Engineer: The starting design is a 65-residue minibinder: LKKNLTKKEYDKYLEALLNSPYGDEFIDYFKEKAGDEYGGASLSEKQWKKIAKIMVEFIELKKKQ

Its target is a cyclophilin-like domain-containing protein from Alphaproteobacteria: MGSAGCGRAEPSDTPAKADATPPDVGKNRRPTVSTIEIVSGDRRWTARIDDTPAARDFLAQLPLKLTLKDFGGNEKIADLPRRLTREGAPDAITPRAGDVAFYAPWGNLAIFYGHGHHSPGLVPLGRIEGDVSALAGGRPVTVSIDRAATGG

How does the binder sit?

Analyst: On its first helix, Glu15 forms a salt bridge with target Arg86, and Leu18 rests on target Pro105. On the second, Ile27 and Phe30 lie against target Trp106. A binder loop including Gly39 through Leu43 meets the target's strands around Phe71 and Glu75. All structures and outcomes here are computed, and none is confirmed by experiment.

Engineer: Call the best design so far the parent. The first step changes binder tyrosine 10 to tryptophan and glutamate 37 to glycine. Tyr10 has no lasting target contact, and Glu37 grazes target Phe71. Would I regret ordering that?

Analyst: Probably; predicted binding gets worse. The variant has no reliable placement on the target, so contacts can't explain the loss, and neither substitution can be singled out.

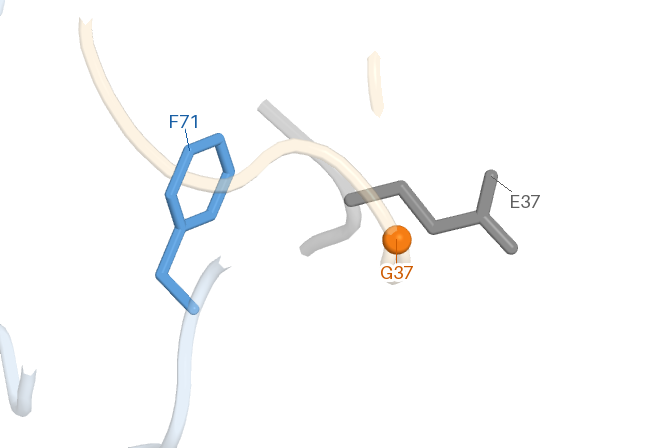
Binder glutamate 37 to glycine, overlaid on the parent's pose near target Phe71, with the old side chain gray, the new residue orange and the target blue. Each close-up shows one of several predicted models, with close polar atoms joined by dashes; the text follows the consensus of the predictions, so the two can differ.

Engineer: Binder Ser42 hydrogen-bonds to target Asn74 and Glu75, and its backbone also bonds to that glutamate. Pick the word for binding after changing serine 42 to lysine: stronger or weaker?

Analyst: Weaker, by prediction, with an uncertain pose. Lysine might seem a good partner for glutamate, but its long chain probably can't reproduce serine's close hydrogen bonds.

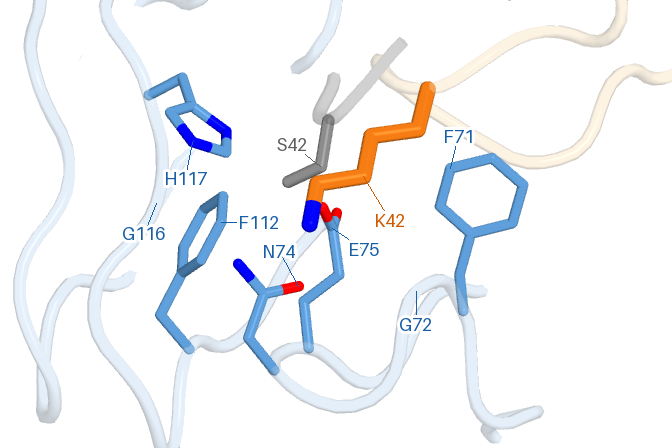
Binder serine 42 to lysine, near target Asn74 and Glu75.

Engineer: Binder Leu43 sits against target Phe71. True or false: leucine 43 to arginine weakens binding.

Analyst: True, it is predicted to weaken. No dependable pose emerges, but a charged group is probably a poor replacement for leucine's nonpolar surface against that ring.

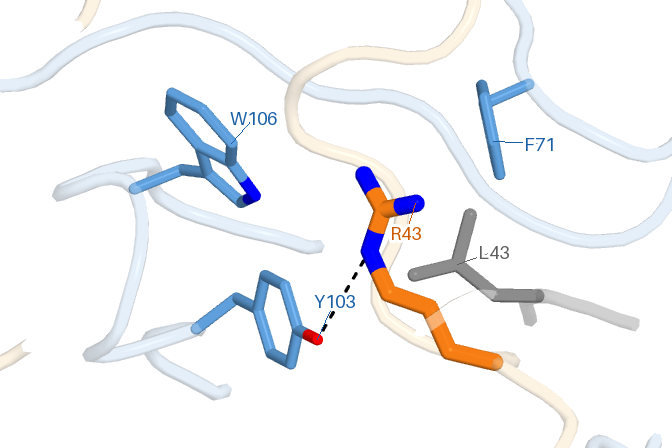
Binder leucine 43 to arginine, near target Phe71, Tyr103 and Trp106.

Engineer: Asp36, in the binder's loop, has no consistent target partner. Is aspartate 36 to tryptophan something I'd regret?

Analyst: Not really; predicted binding is about unchanged, and the parent stays. The tryptophan lies against target Lys69 and Ile77. Binder Asp24 also gains a salt bridge with target Arg83, and binder Lys31 touches target Trp106 and bonds to its backbone. The contacts don't explain why these additions bring no benefit.

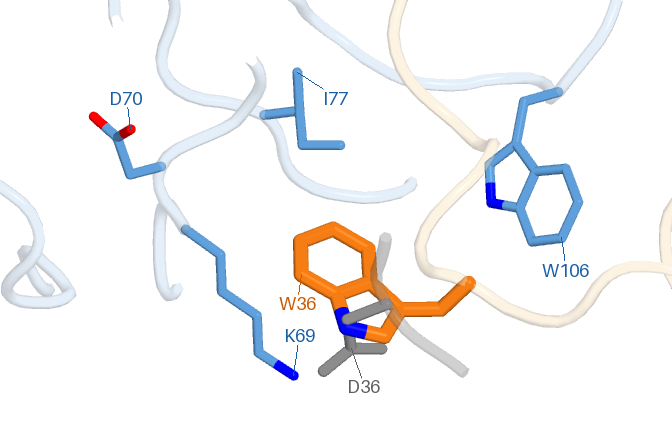
Binder aspartate 36 to tryptophan, near target Lys69 and Ile77.

Engineer: Take binder lysine 31 to tyrosine together with leucine 43 to arginine. In the parent, Lys31 on the second helix has no regular contact, while Leu43 meets target Phe71. Stronger or weaker?

Analyst: Weaker, as modelled, and the pose is unresolved. The arginine already hurts on its own and could account for this, so we learn little about the tyrosine.

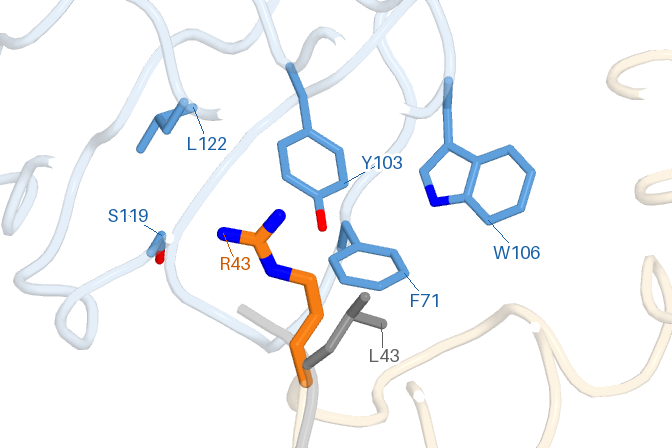
Binder leucine 43 to arginine, overlaid on the parent's pose near target Phe71, Tyr103 and Leu122.

Engineer: Binder Ser20, in a loop, holds no steady contact. Binder Ala41 nestles against target Tyr103 and Leu122, with its backbone bonded to target Glu75. True or false: serine 20 to glutamate plus alanine 41 to tyrosine weakens binding.

Analyst: True, in the prediction, and the variant can't be placed with confidence. Tyrosine may be too large for alanine's niche, although the glutamate could contribute too.

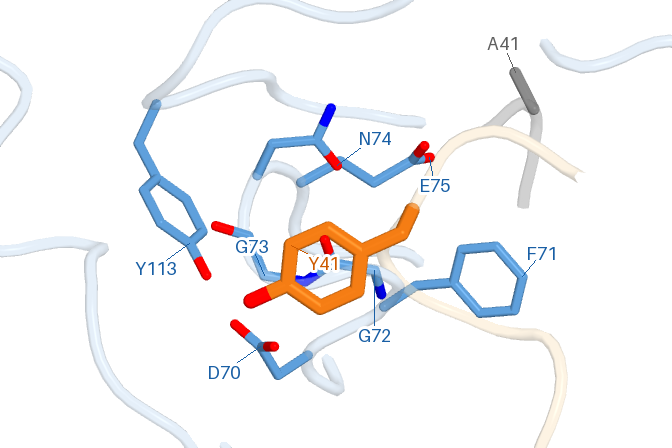
Binder alanine 41 to tyrosine, overlaid on the parent's pose near target Phe71, Asn74 and Glu75.

Engineer: Back to binder Glu37, the loop residue brushing target Phe71. Would I regret glutamate 37 to asparagine?

Analyst: Not really; expected binding is about the same, so it isn't carried forward. Asparagine brushes the same ring, and binder Tyr38 gains a backbone hydrogen bond to target Trp106. The charge at this position seems to matter little.

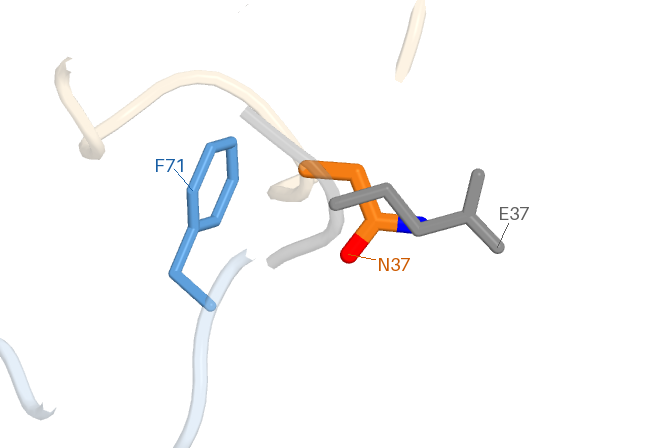
Binder glutamate 37 to asparagine, beside target Phe71.

Engineer: In the same loop, Gly40 lightly touches target Phe71, Glu75, Ile77, Tyr103, Trp106 and Asn108. Is binding stronger or weaker with glycine 40 to phenylalanine?

Analyst: Weaker, the prediction says, without a trustworthy pose. A glycine so closely surrounded probably leaves little room for a ring.

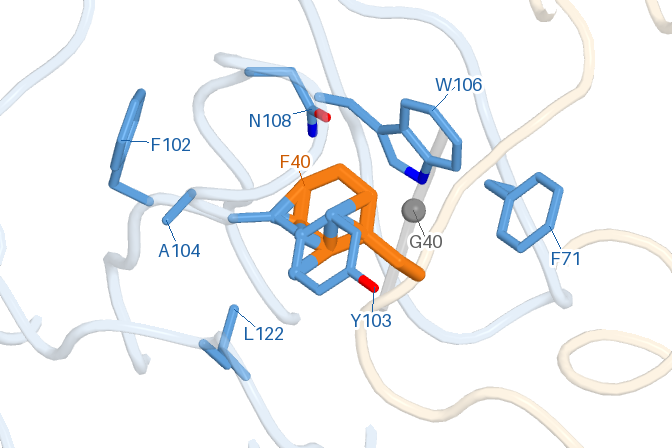
Binder glycine 40 to phenylalanine, among target Phe71, Tyr103, Trp106 and Asn108.

Engineer: Gly23, on the binder's second helix, makes no persistent target contact. True or false: glycine 23 to alanine makes a weaker binder.

Analyst: False, it is predicted to be far stronger and becomes the parent. Ala23 only grazes target Arg86. Elsewhere, binder Asp24 gains a salt bridge to target Arg83, and binder Lys31 and Tyr38 gain hydrogen bonds to target Trp106. Those bonds also appear in steps that bring no gain, so they are an incomplete explanation. Alanine favors a helix more than glycine does and may steady this one in a useful shape.

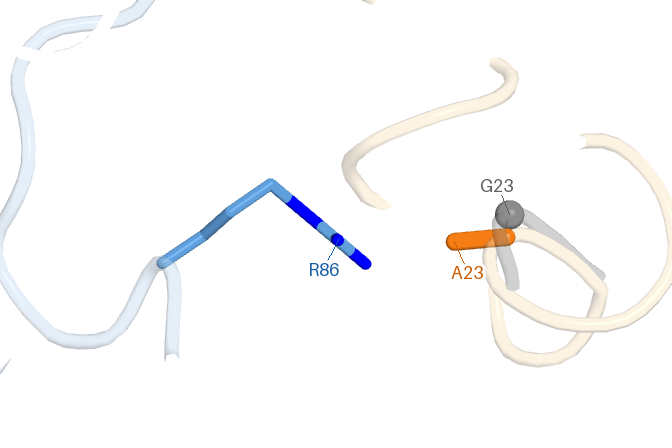
Binder glycine 23 to alanine, with the two designs overlaid near target Arg86.

Engineer: In this parent, binder Glu15 lies against target Asp91 and Pro120, putting two negative charges close together. Would I regret ordering glutamate 15 to isoleucine?

Analyst: No, it improves predicted binding and is carried forward. Isoleucine touches the same partners, probably preserving the packing while removing the repulsion.

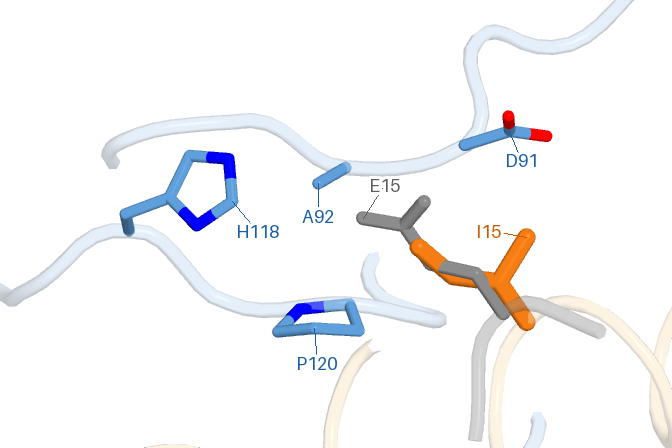
Binder glutamate 15 to isoleucine, near target Asp91 and Pro120.

Engineer: Binder Gly40 now skims target Phe71, Glu75, Ile77 and Tyr103. Pick the word for glycine 40 to lysine: stronger or weaker?

Analyst: Far weaker, as computed. Lysine presses against target Phe71 and Ile77, but binder Ser42 loses its backbone bond to target Glu75, and binder Leu43 comes off target Phe71. Since phenylalanine also hurts here, the loop probably needs glycine's small size or backbone freedom to sit properly.

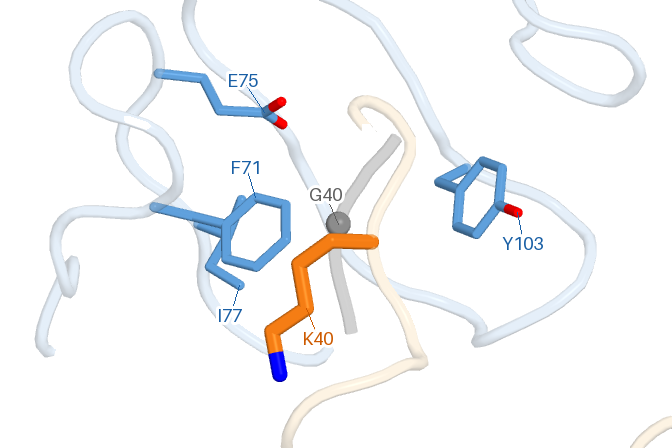
Binder glycine 40 to lysine, near target Phe71, Glu75, Ile77 and Tyr103.

Engineer: Binder Lys31 now lies along target Trp106 and hydrogen-bonds to its backbone. True or false: lysine 31 to valine weakens binding.

Analyst: True, modelled binding weakens. Valine scarcely reaches target Pro105 and Trp106, and binder Asp24 loses its salt bridge to target Arg83. The likely problem is that valine lacks both lysine's length and its hydrogen-bonding tip.

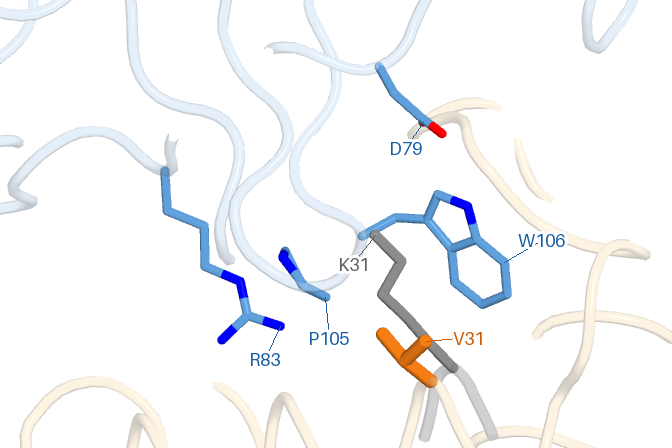
Binder lysine 31 to valine, near target Asp79, Arg83, Pro105 and Trp106.

Engineer: The backbone of binder Gly39 bonds to target Asn108, while binder Ala41 still bonds to target Glu75 and fits against target Tyr103 and Leu122. Would I regret glycine 39 to tyrosine with alanine 41 to phenylalanine?

Analyst: Probably; predicted binding gets far worse. Binder Tyr39 meets target Phe71, Ile77 and Trp106, but binder Phe41 only brushes target Tyr103. Both backbone bonds disappear, as does the one from binder Ser42 to target Glu75, although binder Leu18 gains contact with target Arg86. Together the rings seem to unseat the loop, and their separate effects are unknown.

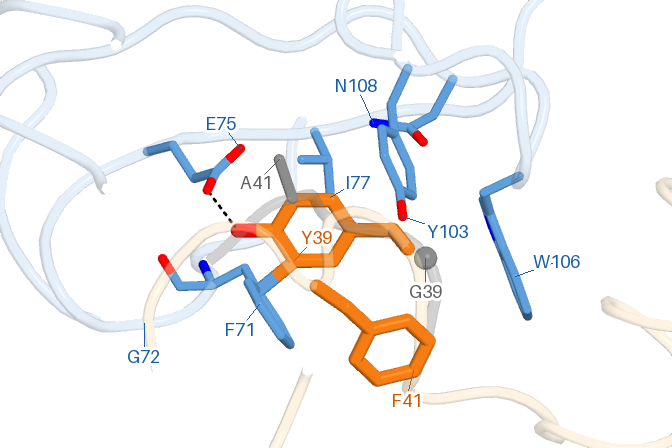
Binder glycine 39 to tyrosine and alanine 41 to phenylalanine, near target Phe71, Glu75, Tyr103 and Trp106.

Engineer: Consider binder glycine 39 to proline alone, again starting from that backbone bond to target Asn108. Stronger or weaker?

Analyst: Neither; predicted binding is about equal, and the parent keeps glycine. Proline gives up the bond and rests on target Trp106, which may be an even trade.

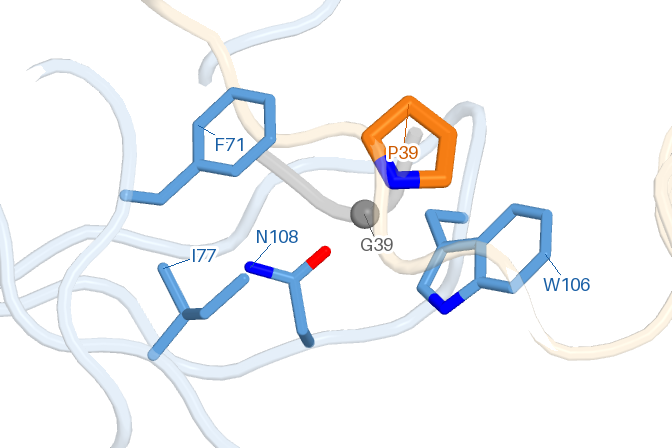
Binder glycine 39 to proline, near target Trp106 and Asn108.

Engineer: On the binder's first helix, Leu18 touches target Pro105, and its backbone bonds to target Arg86. True or false: leucine 18 to valine makes a weaker binder.

Analyst: True, it is expected to be weaker. Valine touches target Ala104 and Pro105 but loses the backbone bond. Binder Ile27 and Ile51 gain contact with target Trp106, while binder Ala34 loses it. A shorter side chain that is less suited to helices may shift how the binder sits.

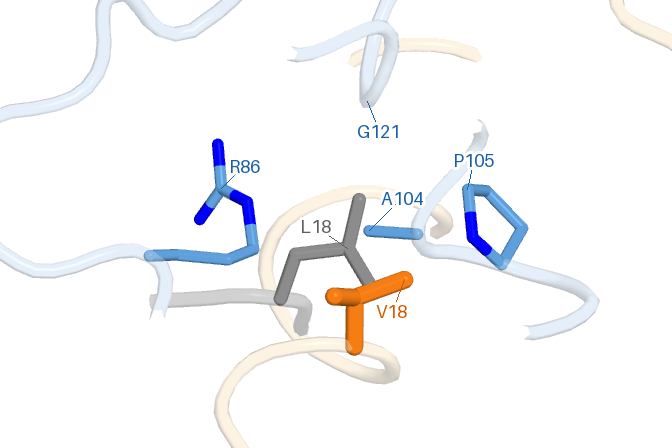
Binder leucine 18 to valine, near target Arg86, Ala104 and Pro105.

Engineer: On the binder's second helix, Ile27 contacts target Arg83 and Pro105, and Phe30 contacts target Pro105 and Trp106. Would I regret isoleucine 27 to threonine with phenylalanine 30 to isoleucine?

Analyst: No, predicted binding improves, and both are kept. Binder Thr27 lies against target Arg83 and Trp106 and hydrogen-bonds to the backbone of target Pro105. Binder Ile30 stays on target Trp106, joined by Ile51 from the binder's third helix, and binder Leu18 gains packing against target Arg86 and Ala104. Smaller side chains and a new hydrogen bond may allow a closer fit, but the credit belongs to the pair.

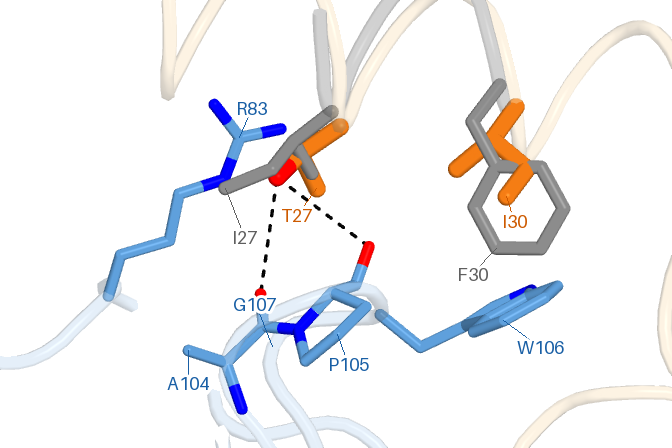
Binder isoleucine 27 to threonine and phenylalanine 30 to isoleucine, near target Arg83, Pro105 and Trp106.

Engineer: Which design is best overall?

Analyst: The one carrying glycine 23 to alanine, glutamate 15 to isoleucine, isoleucine 27 to threonine and phenylalanine 30 to isoleucine. It has a confidently modelled interface and is predicted to bind far better than the start: LKKNLTKKEYDKYLIALLNSPYADEFTDYIKEKAGDEYGGASLSEKQWKKIAKIMVEFIELKKKQ

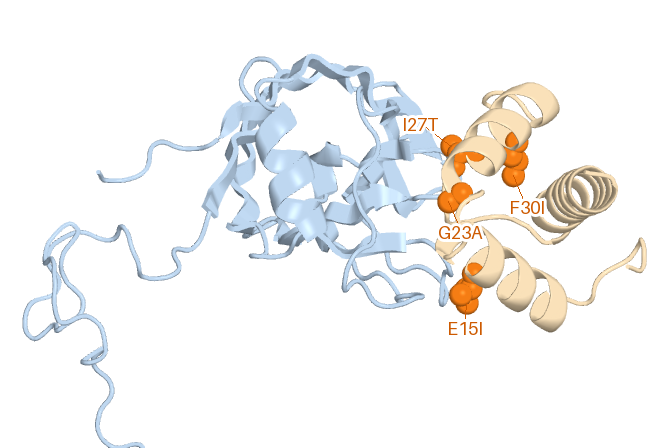
The whole final complex, with the target pale blue, the binder pale orange and the side chains that differ from the start as orange spheres.

Engineer: So what does this target want from a binder?

Analyst: The predictions favor a close fit around target Pro105 and Trp106. On the binder, that means leucine over valine at 18, threonine at 27 paired with isoleucine at 30, and a long, hydrogen-bonding lysine at 31. In the final model that lysine also pairs with target Asp79, while binder Asp24 and Asp28 pair with target Arg83. Helix-forming alanine is favored over glycine at binder position 23, and a nonpolar side chain over an acid at 15, beside target Asp91.

Against the target's strands, the predictions favor a compact binder loop: glycine at 40, serine at 42 to bond with target Asn74 and Glu75, and leucine at 43 against target Phe71. Position 41 probably needs to stay small, though it changes only in paired substitutions. Binder positions 36, 37 and 39 tolerate some change. Avoid bulk at 40 and long, positively charged side chains at 42 and 43.